Designing a minibinder for a Solimonas DUF3718 protein

The target is a DUF3718 domain-containing protein from Solimonas, or possibly one domain of it. Its site is mostly helical, with nonpolar side chains bordered by charged ones.

Target sequence: MRYLLALAAIAACPAYADTPSTSVSPQHLQQAATLAGDYRQCLQDTLGDRYINVGSRDPLQLAAEVEKSCETRLTPVNQYLSTMGYTQPVVTQTVVELKAMADGAAIAYVHRMPRYRF

Starting 68-residue binder: MSEEEKELLEELKEVFLEVVEEQGRGNPLPAFIRVFEYLEEKGLSELFTEEMWEKFLDAVIDYFEEKE

Predicted complex (target, then binder):
Amino acid sequence: MRYLLALAAIAACPAYADTPSTSVSPQHLQQAATLAGDYRQCLQDTLGDRYINVGSRDPLQLAAEVEKSCETRLTPVNQYLSTMGYTQPVVTQTVVELKAMADGAAIAYVHRMPRYRF
Amino acid sequence: MSEEEKELLEELKEVFLEVVEEQGRGNPLPAFIRVFEYLEEKGLSELFTEEMWEKFLDAVIDYFEEKE
């Protein structure tokens, strides 16, 4: 009897199908990425002004200052995906990915475009 | 990709992840800043071509797509 219950519990453990689907449709992802463009542009502008003085600043402190200026530009991305009906875990994961892409693109842009700053 | 470029890519991934895990905030911006500072400190900026950047960014996005 105990072994049957244990086997049934193991078989019922497809409750791990709680693992959420993280896919956002290509059309919704494209629109979300377009909305994230405002955040990326804010980063590029703000980092451009401050990158000249990076040698005197801790990366964590610099990031915190830039994020304070720009992070609200991600709110429309979150709102859009939520309005489309995605669950909060999916929305959060998608925004994290879009933010990572924007963060990296902005840093690469500022670093690899020296005439942009001088 | 050359062996030197593969070693650099792995090294940069380690630098990036060290910052992300230490901060525990899920904010990669300081990690990206640190990677570029690391390249300058080591004199490796010339090896970090546009192709290397694209591969590095792909690896970062793959990291964030994975679930616990």
């Amino acid at each position: 009897m105990r072994y049957l219950l244990a086997l049934a519990a193991i078989a019922a453990c497809p409750a791990y199908a709680d693992t959420p689907s993280t896919s956002v449709s290509p059309q919704h992802l494209q629109q979300a990425a377009t909305l994230a463009g405002d955040y990326r542009q804010c980063l590029q502008d703000t980092l451009g002004d401050r990158y000249i003085n990076v040698g005197s600043r801790d990366p964590l402190q610099l990031a915190a200052e830039v994020e304070k200026s720009c992070e609200t530009r991600l709110t429309p991305v979150n709102q859009y995906l939520s309005t489309m009906g995605y669950t909060q875990p999916v929305v959060t994961q998608t925004v994290v990915e879009l933010k990572a892409m924007a963060d990296g693109a902005a840093i690469a842009y500022v670093h690899r475009m020296p005439r942009y700053r001088f | 990709m050359s062996e030197e470029e593969k070693e650099l890519l792995e090294e940069l991934k380690e630098v990036f992840l060290e910052v992300v895990e230490e901060q525990g905030r899920g904010n990669p911006l300081p990690a990206f800043i640190r990677v570029f500072e690391y390249l300058e400190e080591k004199g490796l900026s010339e090896l970090f071509t546009e192709e290397m950047w694209e591969k590095f960014l792909d690896a970062v996005i793959d990291y964030f797509e994975e679930k616990e």

All structures and outcomes here come from computation, with no affinity measured. Each candidate makes replacements in the binder and is compared with the working design, the best so far.

In the binder, Gln23 touches target Leu60, while Leu29 nestles among target Ala63, Val66, Glu67, Asp103 and Ile107. Do Gln23Tyr and Leu29Ala together send binding up or down, or leave it flat?

Prediction: Down. No reliable bound arrangement emerges, and this pair alone cannot show which replacement is responsible.

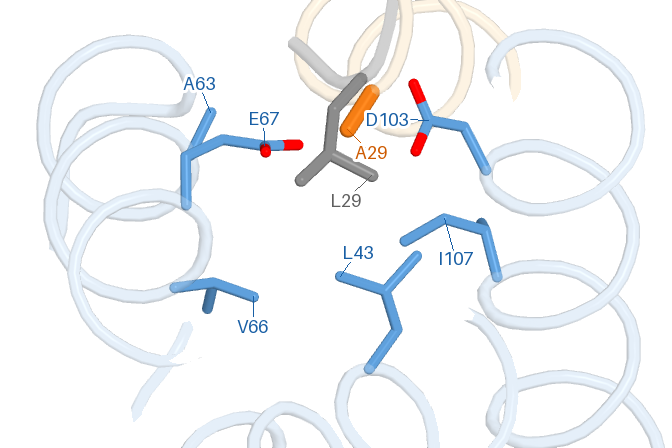
Leu29Ala overlaid on the earlier pose, with the old side chain gray, the new one orange, and target residues including Ala63, Val66 and Ile107 blue. The close-ups each come from a single predicted structure, whose polar contacts are dashed; the description keeps to bonds found in a majority of the models.

Binder Ile33, in helix 2, rests against target Pro59, Ala63 and Ile107. Is binding increased, decreased or unchanged by Ile33Ala?

Prediction: About unchanged, so the working design stays. Alanine only grazes those residues, but the binder shifts, bringing its Leu29 against target Leu43 and its Gly26 backbone into a hydrogen bond with target Lys99. These gains may compensate.

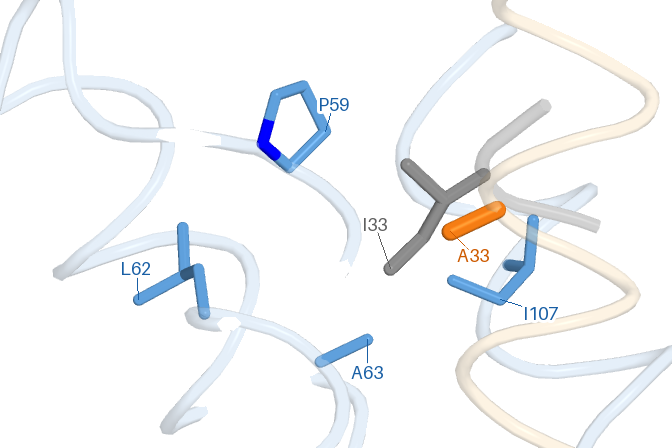
Ile33Ala beside target Pro59, Leu62, Ala63 and Ile107.

Binder Pro28, early in helix 2, contacts target Ala100 and Asp103. Could Pro28Arg boost binding?

Prediction: No, it likely reduces binding. The binder's placement becomes uncertain. Compact, rigid proline may suit this close approach better than a long, charged side chain.

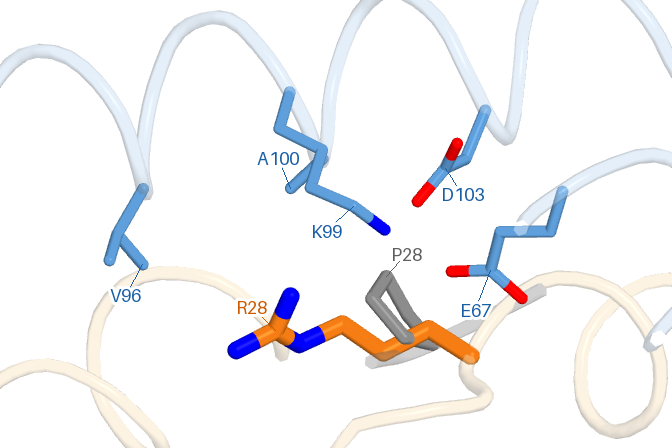
Pro28Arg near target Lys99, Ala100 and Asp103.

Binder Phe36, in helix 2, lies against target Ile107 and His111. If Phe36Lys were made, would binding suffer?

Prediction: Yes, severely. No dependable complex is found, plausibly because lysine removes aromatic packing and brings a charge to a largely nonpolar patch.

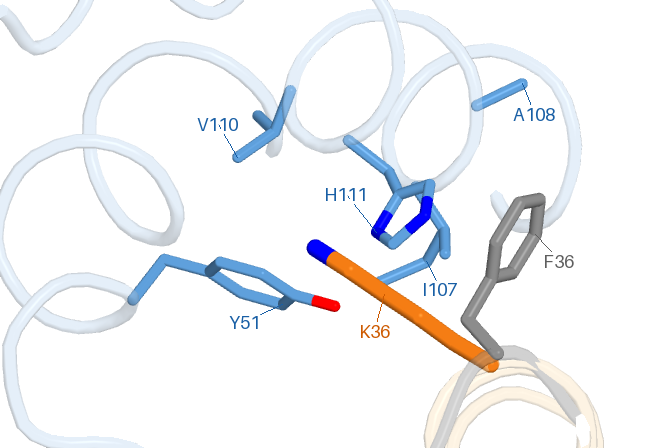
Phe36Lys overlaid on the earlier pose, near target Tyr51, Ile107 and His111.

Besides packing between target Ala63 and Ile107, binder Leu29 in helix 2 hydrogen-bonds through its backbone to target Asp103. With Leu29Ala alone, is binding up, down or flat?

Prediction: Down. The docking is unresolved even with binder Gln23 intact. A methyl group probably cannot fill the space that leucine occupies.

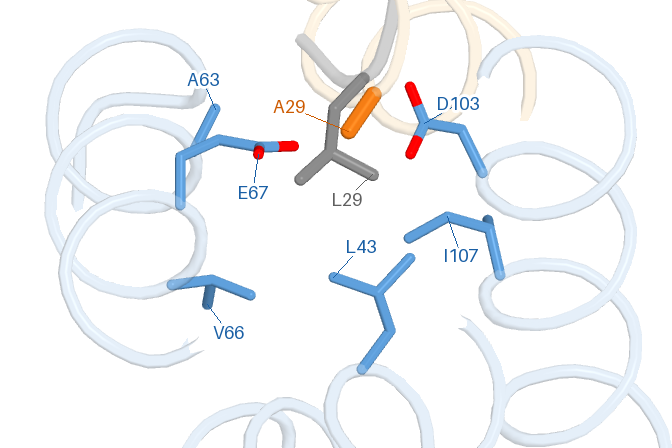
Leu29Ala overlaid on the earlier pose, among target Leu43, Ala63, Val66 and Ile107.

The same binder leucine reaches target Val66. Does Leu29Val leave binding increased, decreased or unchanged?

Prediction: Decreased. Again there is no trustworthy placement. Valine is nonpolar but shorter and branched nearer the backbone, suggesting that reach and shape matter here.

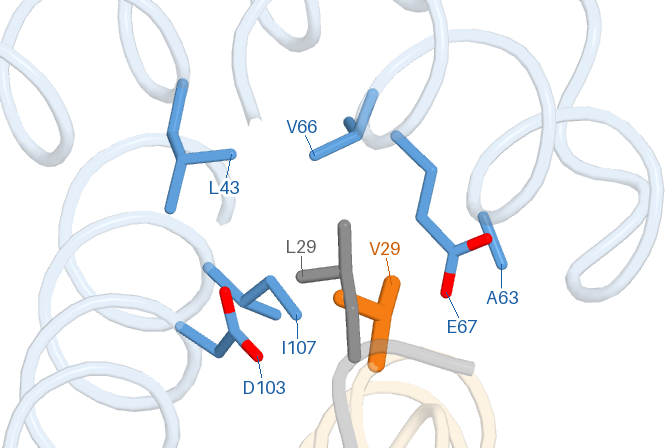
Leu29Val among target Ala63, Val66 and Ile107.

Binder Arg25 sits in a loop without lasting target contact, while Leu29's neighbours include target Glu67 and Asp103. Could Arg25His with Leu29Glu strengthen binding?

Prediction: No, it likely weakens binding greatly. No clear complex emerges. Burying a carboxylate near two acidic residues is a plausible cause, although Arg25His may contribute.

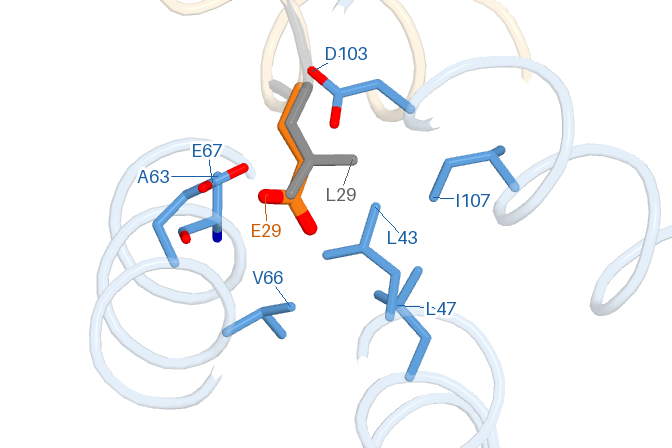
Leu29Glu overlaid on the earlier pose, near target Glu67, Asp103 and Ile107.

Leu29Thr puts a small polar residue where the binder's leucine meets target Ala63, Val66 and Ile107. Would binding suffer?

Prediction: Yes, greatly. The binder cannot be placed reliably. Threonine resembles valine in shape yet fares worse, so burying a hydroxyl probably adds to the cost of lost packing.

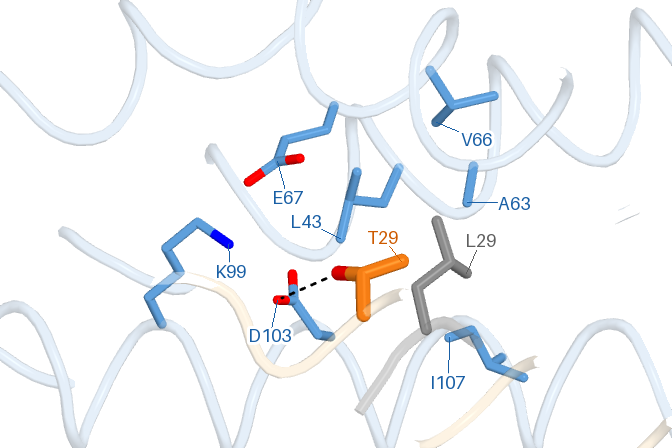
Leu29Thr among target Ala63, Val66, Asp103 and Ile107.

Binder loop residue Asn27 touches target Glu67 and hydrogen-bonds to target Lys99, while binder Glu40 in helix 2 brushes target His111. With Asn27Asp and Glu40Val, is binding up, down or flat?

Prediction: Roughly flat, so neither is kept. Asp27 forms a salt bridge with target Lys99 but lies near the like charges of target Glu67 and Asp103. Val40 meets target Phe118, and the shifted binder loses its Leu29 backbone hydrogen bond. Gains and costs may cancel.

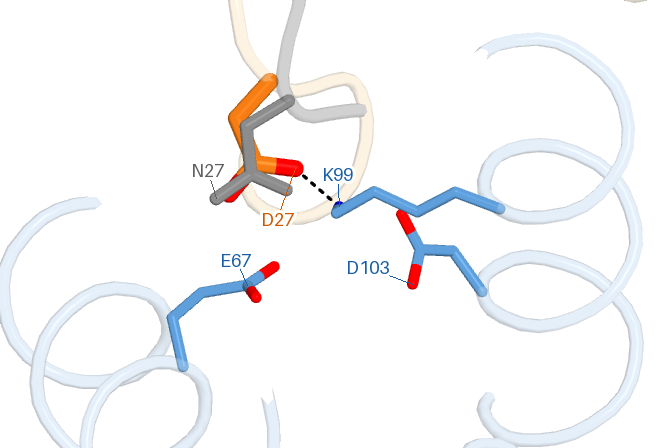
Asn27Asp beside target Glu67, Lys99 and Asp103.

Binder Ile33 faces target Pro59, Ala63 and Ile107. Is binding increased, decreased or unchanged with Ile33Arg?

Prediction: Sharply decreased. No convincing docking appears. Since alanine is tolerated, the likely problem is arginine's charge and length against a nonpolar surface.

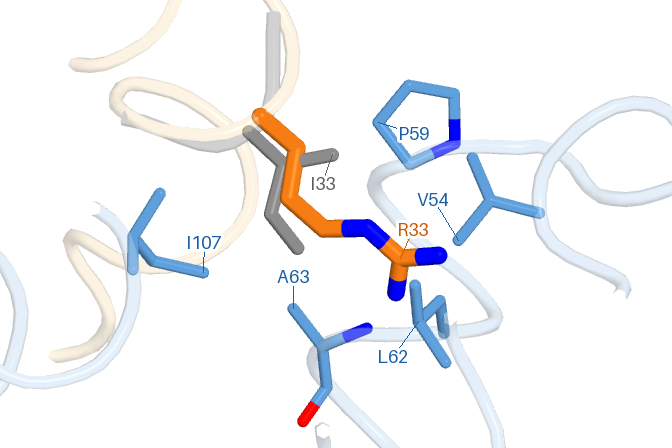
Ile33Arg overlaid on the earlier pose, near target Pro59, Ala63 and Ile107.

Binder Phe36 contacts target Ile107 and His111. In helix 3, binder Phe64 lies on target Val96 and Ala100, with a backbone hydrogen bond to target Gln93. Could Phe36Tyr with Phe64Leu boost binding?

Prediction: Yes, it likely boosts binding greatly, and both replacements enter the working design. Tyr36 keeps the old contacts and adds target Tyr51 and Val110, whereas Leu64 only skims target Ala100. The binder shifts, its Glu40 forming a salt bridge with target Arg115 and its Ser45 and Trp53 hydrogen-bonding to target His111. Tyrosine's broader contact may explain the gain, but neither replacement is tested alone.

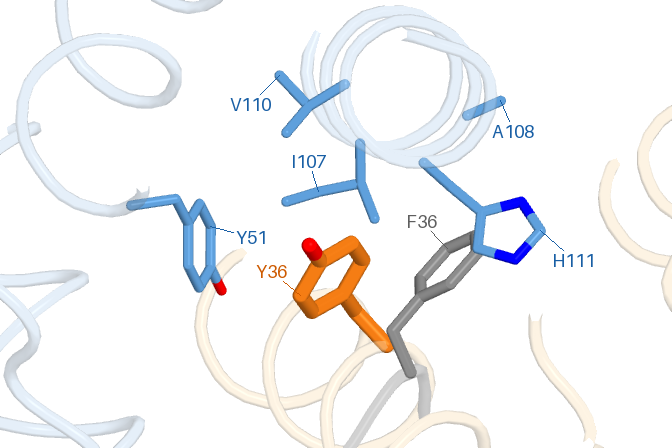
Phe36Tyr among target Tyr51, Ile107, Val110 and His111.

Binder Ile33 now touches target Pro59, Leu62 and Ala63, and binder Glu65 in helix 3 sits against the like-charged target Glu97. If Ile33Ala and Glu65Arg were made, would binding suffer?

Prediction: No, it would hold about steady, and the working design stays. Arg65 forms a salt bridge with target Glu97 and touches target Thr19, while Ala33 makes little contact. The binder moves, losing its Glu40 salt bridge and Ser45 hydrogen bond, which may offset the new charge pairing.

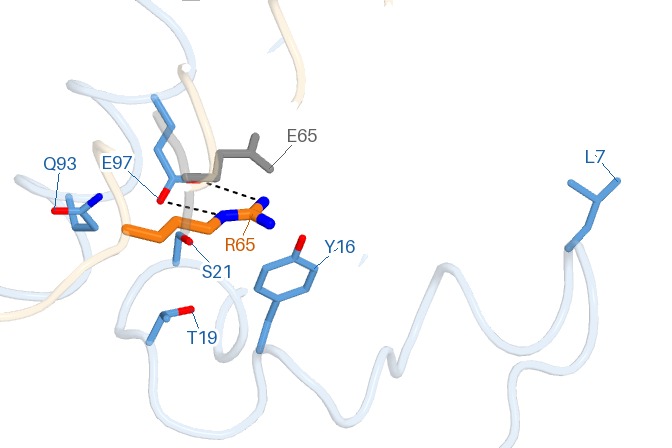
Glu65Arg near target Thr19, Gln93 and Glu97.

In binder helix 3, Trp53 covers target Ile107, Ala108 and His111, hydrogen-bonding to the histidine, and Ile61 meets target Ala100 and Met101. With Trp53Ile and Ile61Val, is binding up, down or flat?

Prediction: Far down. In the shifted complex, Ile53 contacts target Gly104 and Val61 scarcely reaches target Glu97. The smaller side chains probably cover this target helix poorly, though their effects cannot be separated.

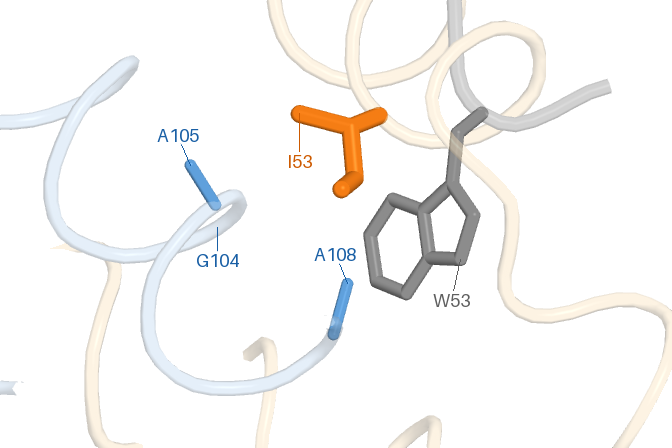
Trp53Ile with the old binder overlaid on the new pose, near target Gly104, Ala105 and Ala108.

Binder Asn27 hydrogen-bonds to target Lys99, while binder Asp58 in helix 3 has no persistent target partner. Do Asn27Ser and Asp58Glu leave binding increased, decreased or unchanged?

Prediction: Greatly decreased. Ser27 hydrogen-bonds to target Glu67 and Lys99, and Glu58 still lacks a partner, so local contacts do not explain the drop. It may reflect a shift that breaks the binder's Glu40 salt bridge and Ser45 hydrogen bond.

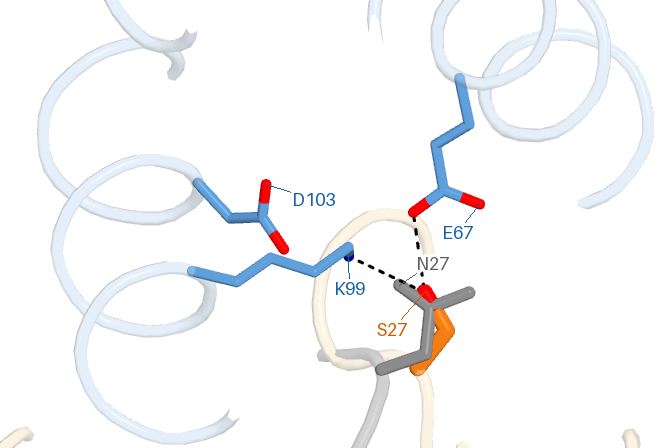
Asn27Ser beside target Glu67, Lys99 and Asp103.

Binder Glu40 pairs with target Arg115. Could Glu40Asp tighten binding?

Prediction: No, it likely reduces binding. Asp40 lacks the salt bridge and only grazes target His111, which loses its hydrogen bonds to binder Ser45 and Trp53 as the binder shifts. Aspartate keeps the charge but is probably too short.

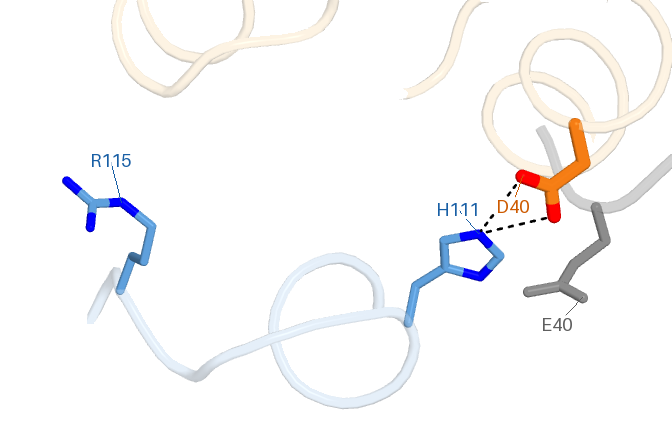
Glu40Asp near target His111 and Arg115.

Binder Glu37, in helix 2, leans on target Pro59. If Glu37Val were made, would binding suffer?

Prediction: No, binding would improve, and the replacement is kept. Val37 lightly touches target Tyr51 and Arg57. Binder Glu40 gains a salt bridge with that arginine, while binder Leu29 loses contact with target Val66. The benefit may be indirect, with removal of a neighbouring negative charge favouring the new bridge.

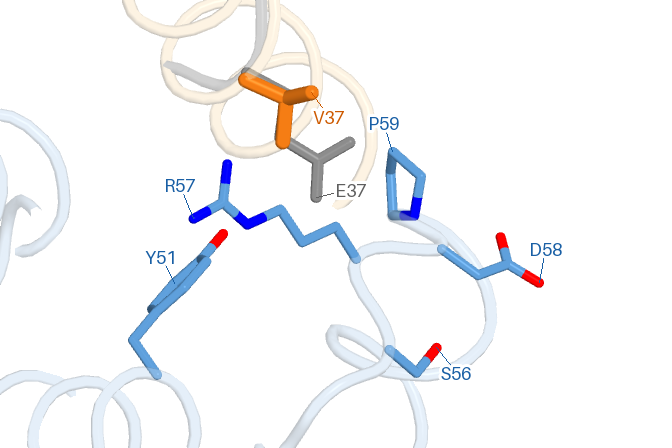
Glu37Val near target Tyr51, Arg57 and Pro59.

The best design overall carries Phe36Tyr, Glu37Val and Phe64Leu. Its interface is modelled with confidence, and it is predicted to bind far better than the start.

Final sequence: MSEEEKELLEELKEVFLEVVEEQGRGNPLPAFIRVYVYLEEKGLSELFTEEMWEKFLDAVIDYLEEKE

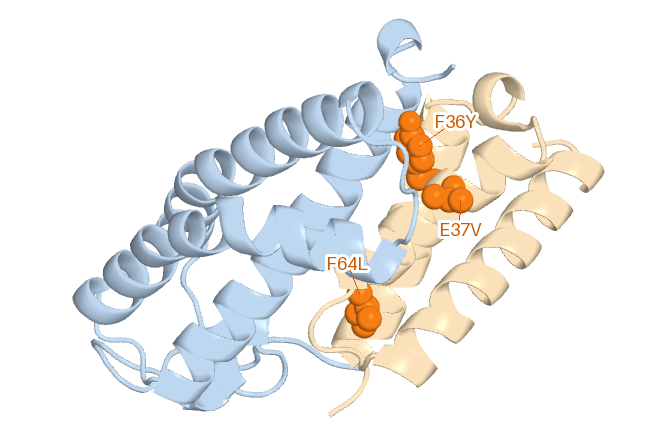
The whole final complex, with the target pale blue, the binder pale orange, and the side chains changed by Phe36Tyr, Glu37Val and Phe64Leu as orange spheres.

Against this target, the predictions favour a binder whose helix 2 lays a nonpolar face across target Ala63 and Ile107, with compact Pro28, leucine at 29, and an aromatic ring at 36. Binder Phe32 also lines this face but is untested, and position 33 accepts isoleucine or alanine. Tyr36 with Leu64 is favoured as a pair, as is keeping the bulky Trp53 and Ile61 in helix 3.

At the binder's rim, the predictions favour valine over glutamate at 37, a glutamate at 40 long enough to reach a target arginine, and poses that preserve hydrogen bonds to target His111. They argue against smaller or polar residues at binder position 29, long positive side chains at 28, 33 or 36, and shortening the acid at 40.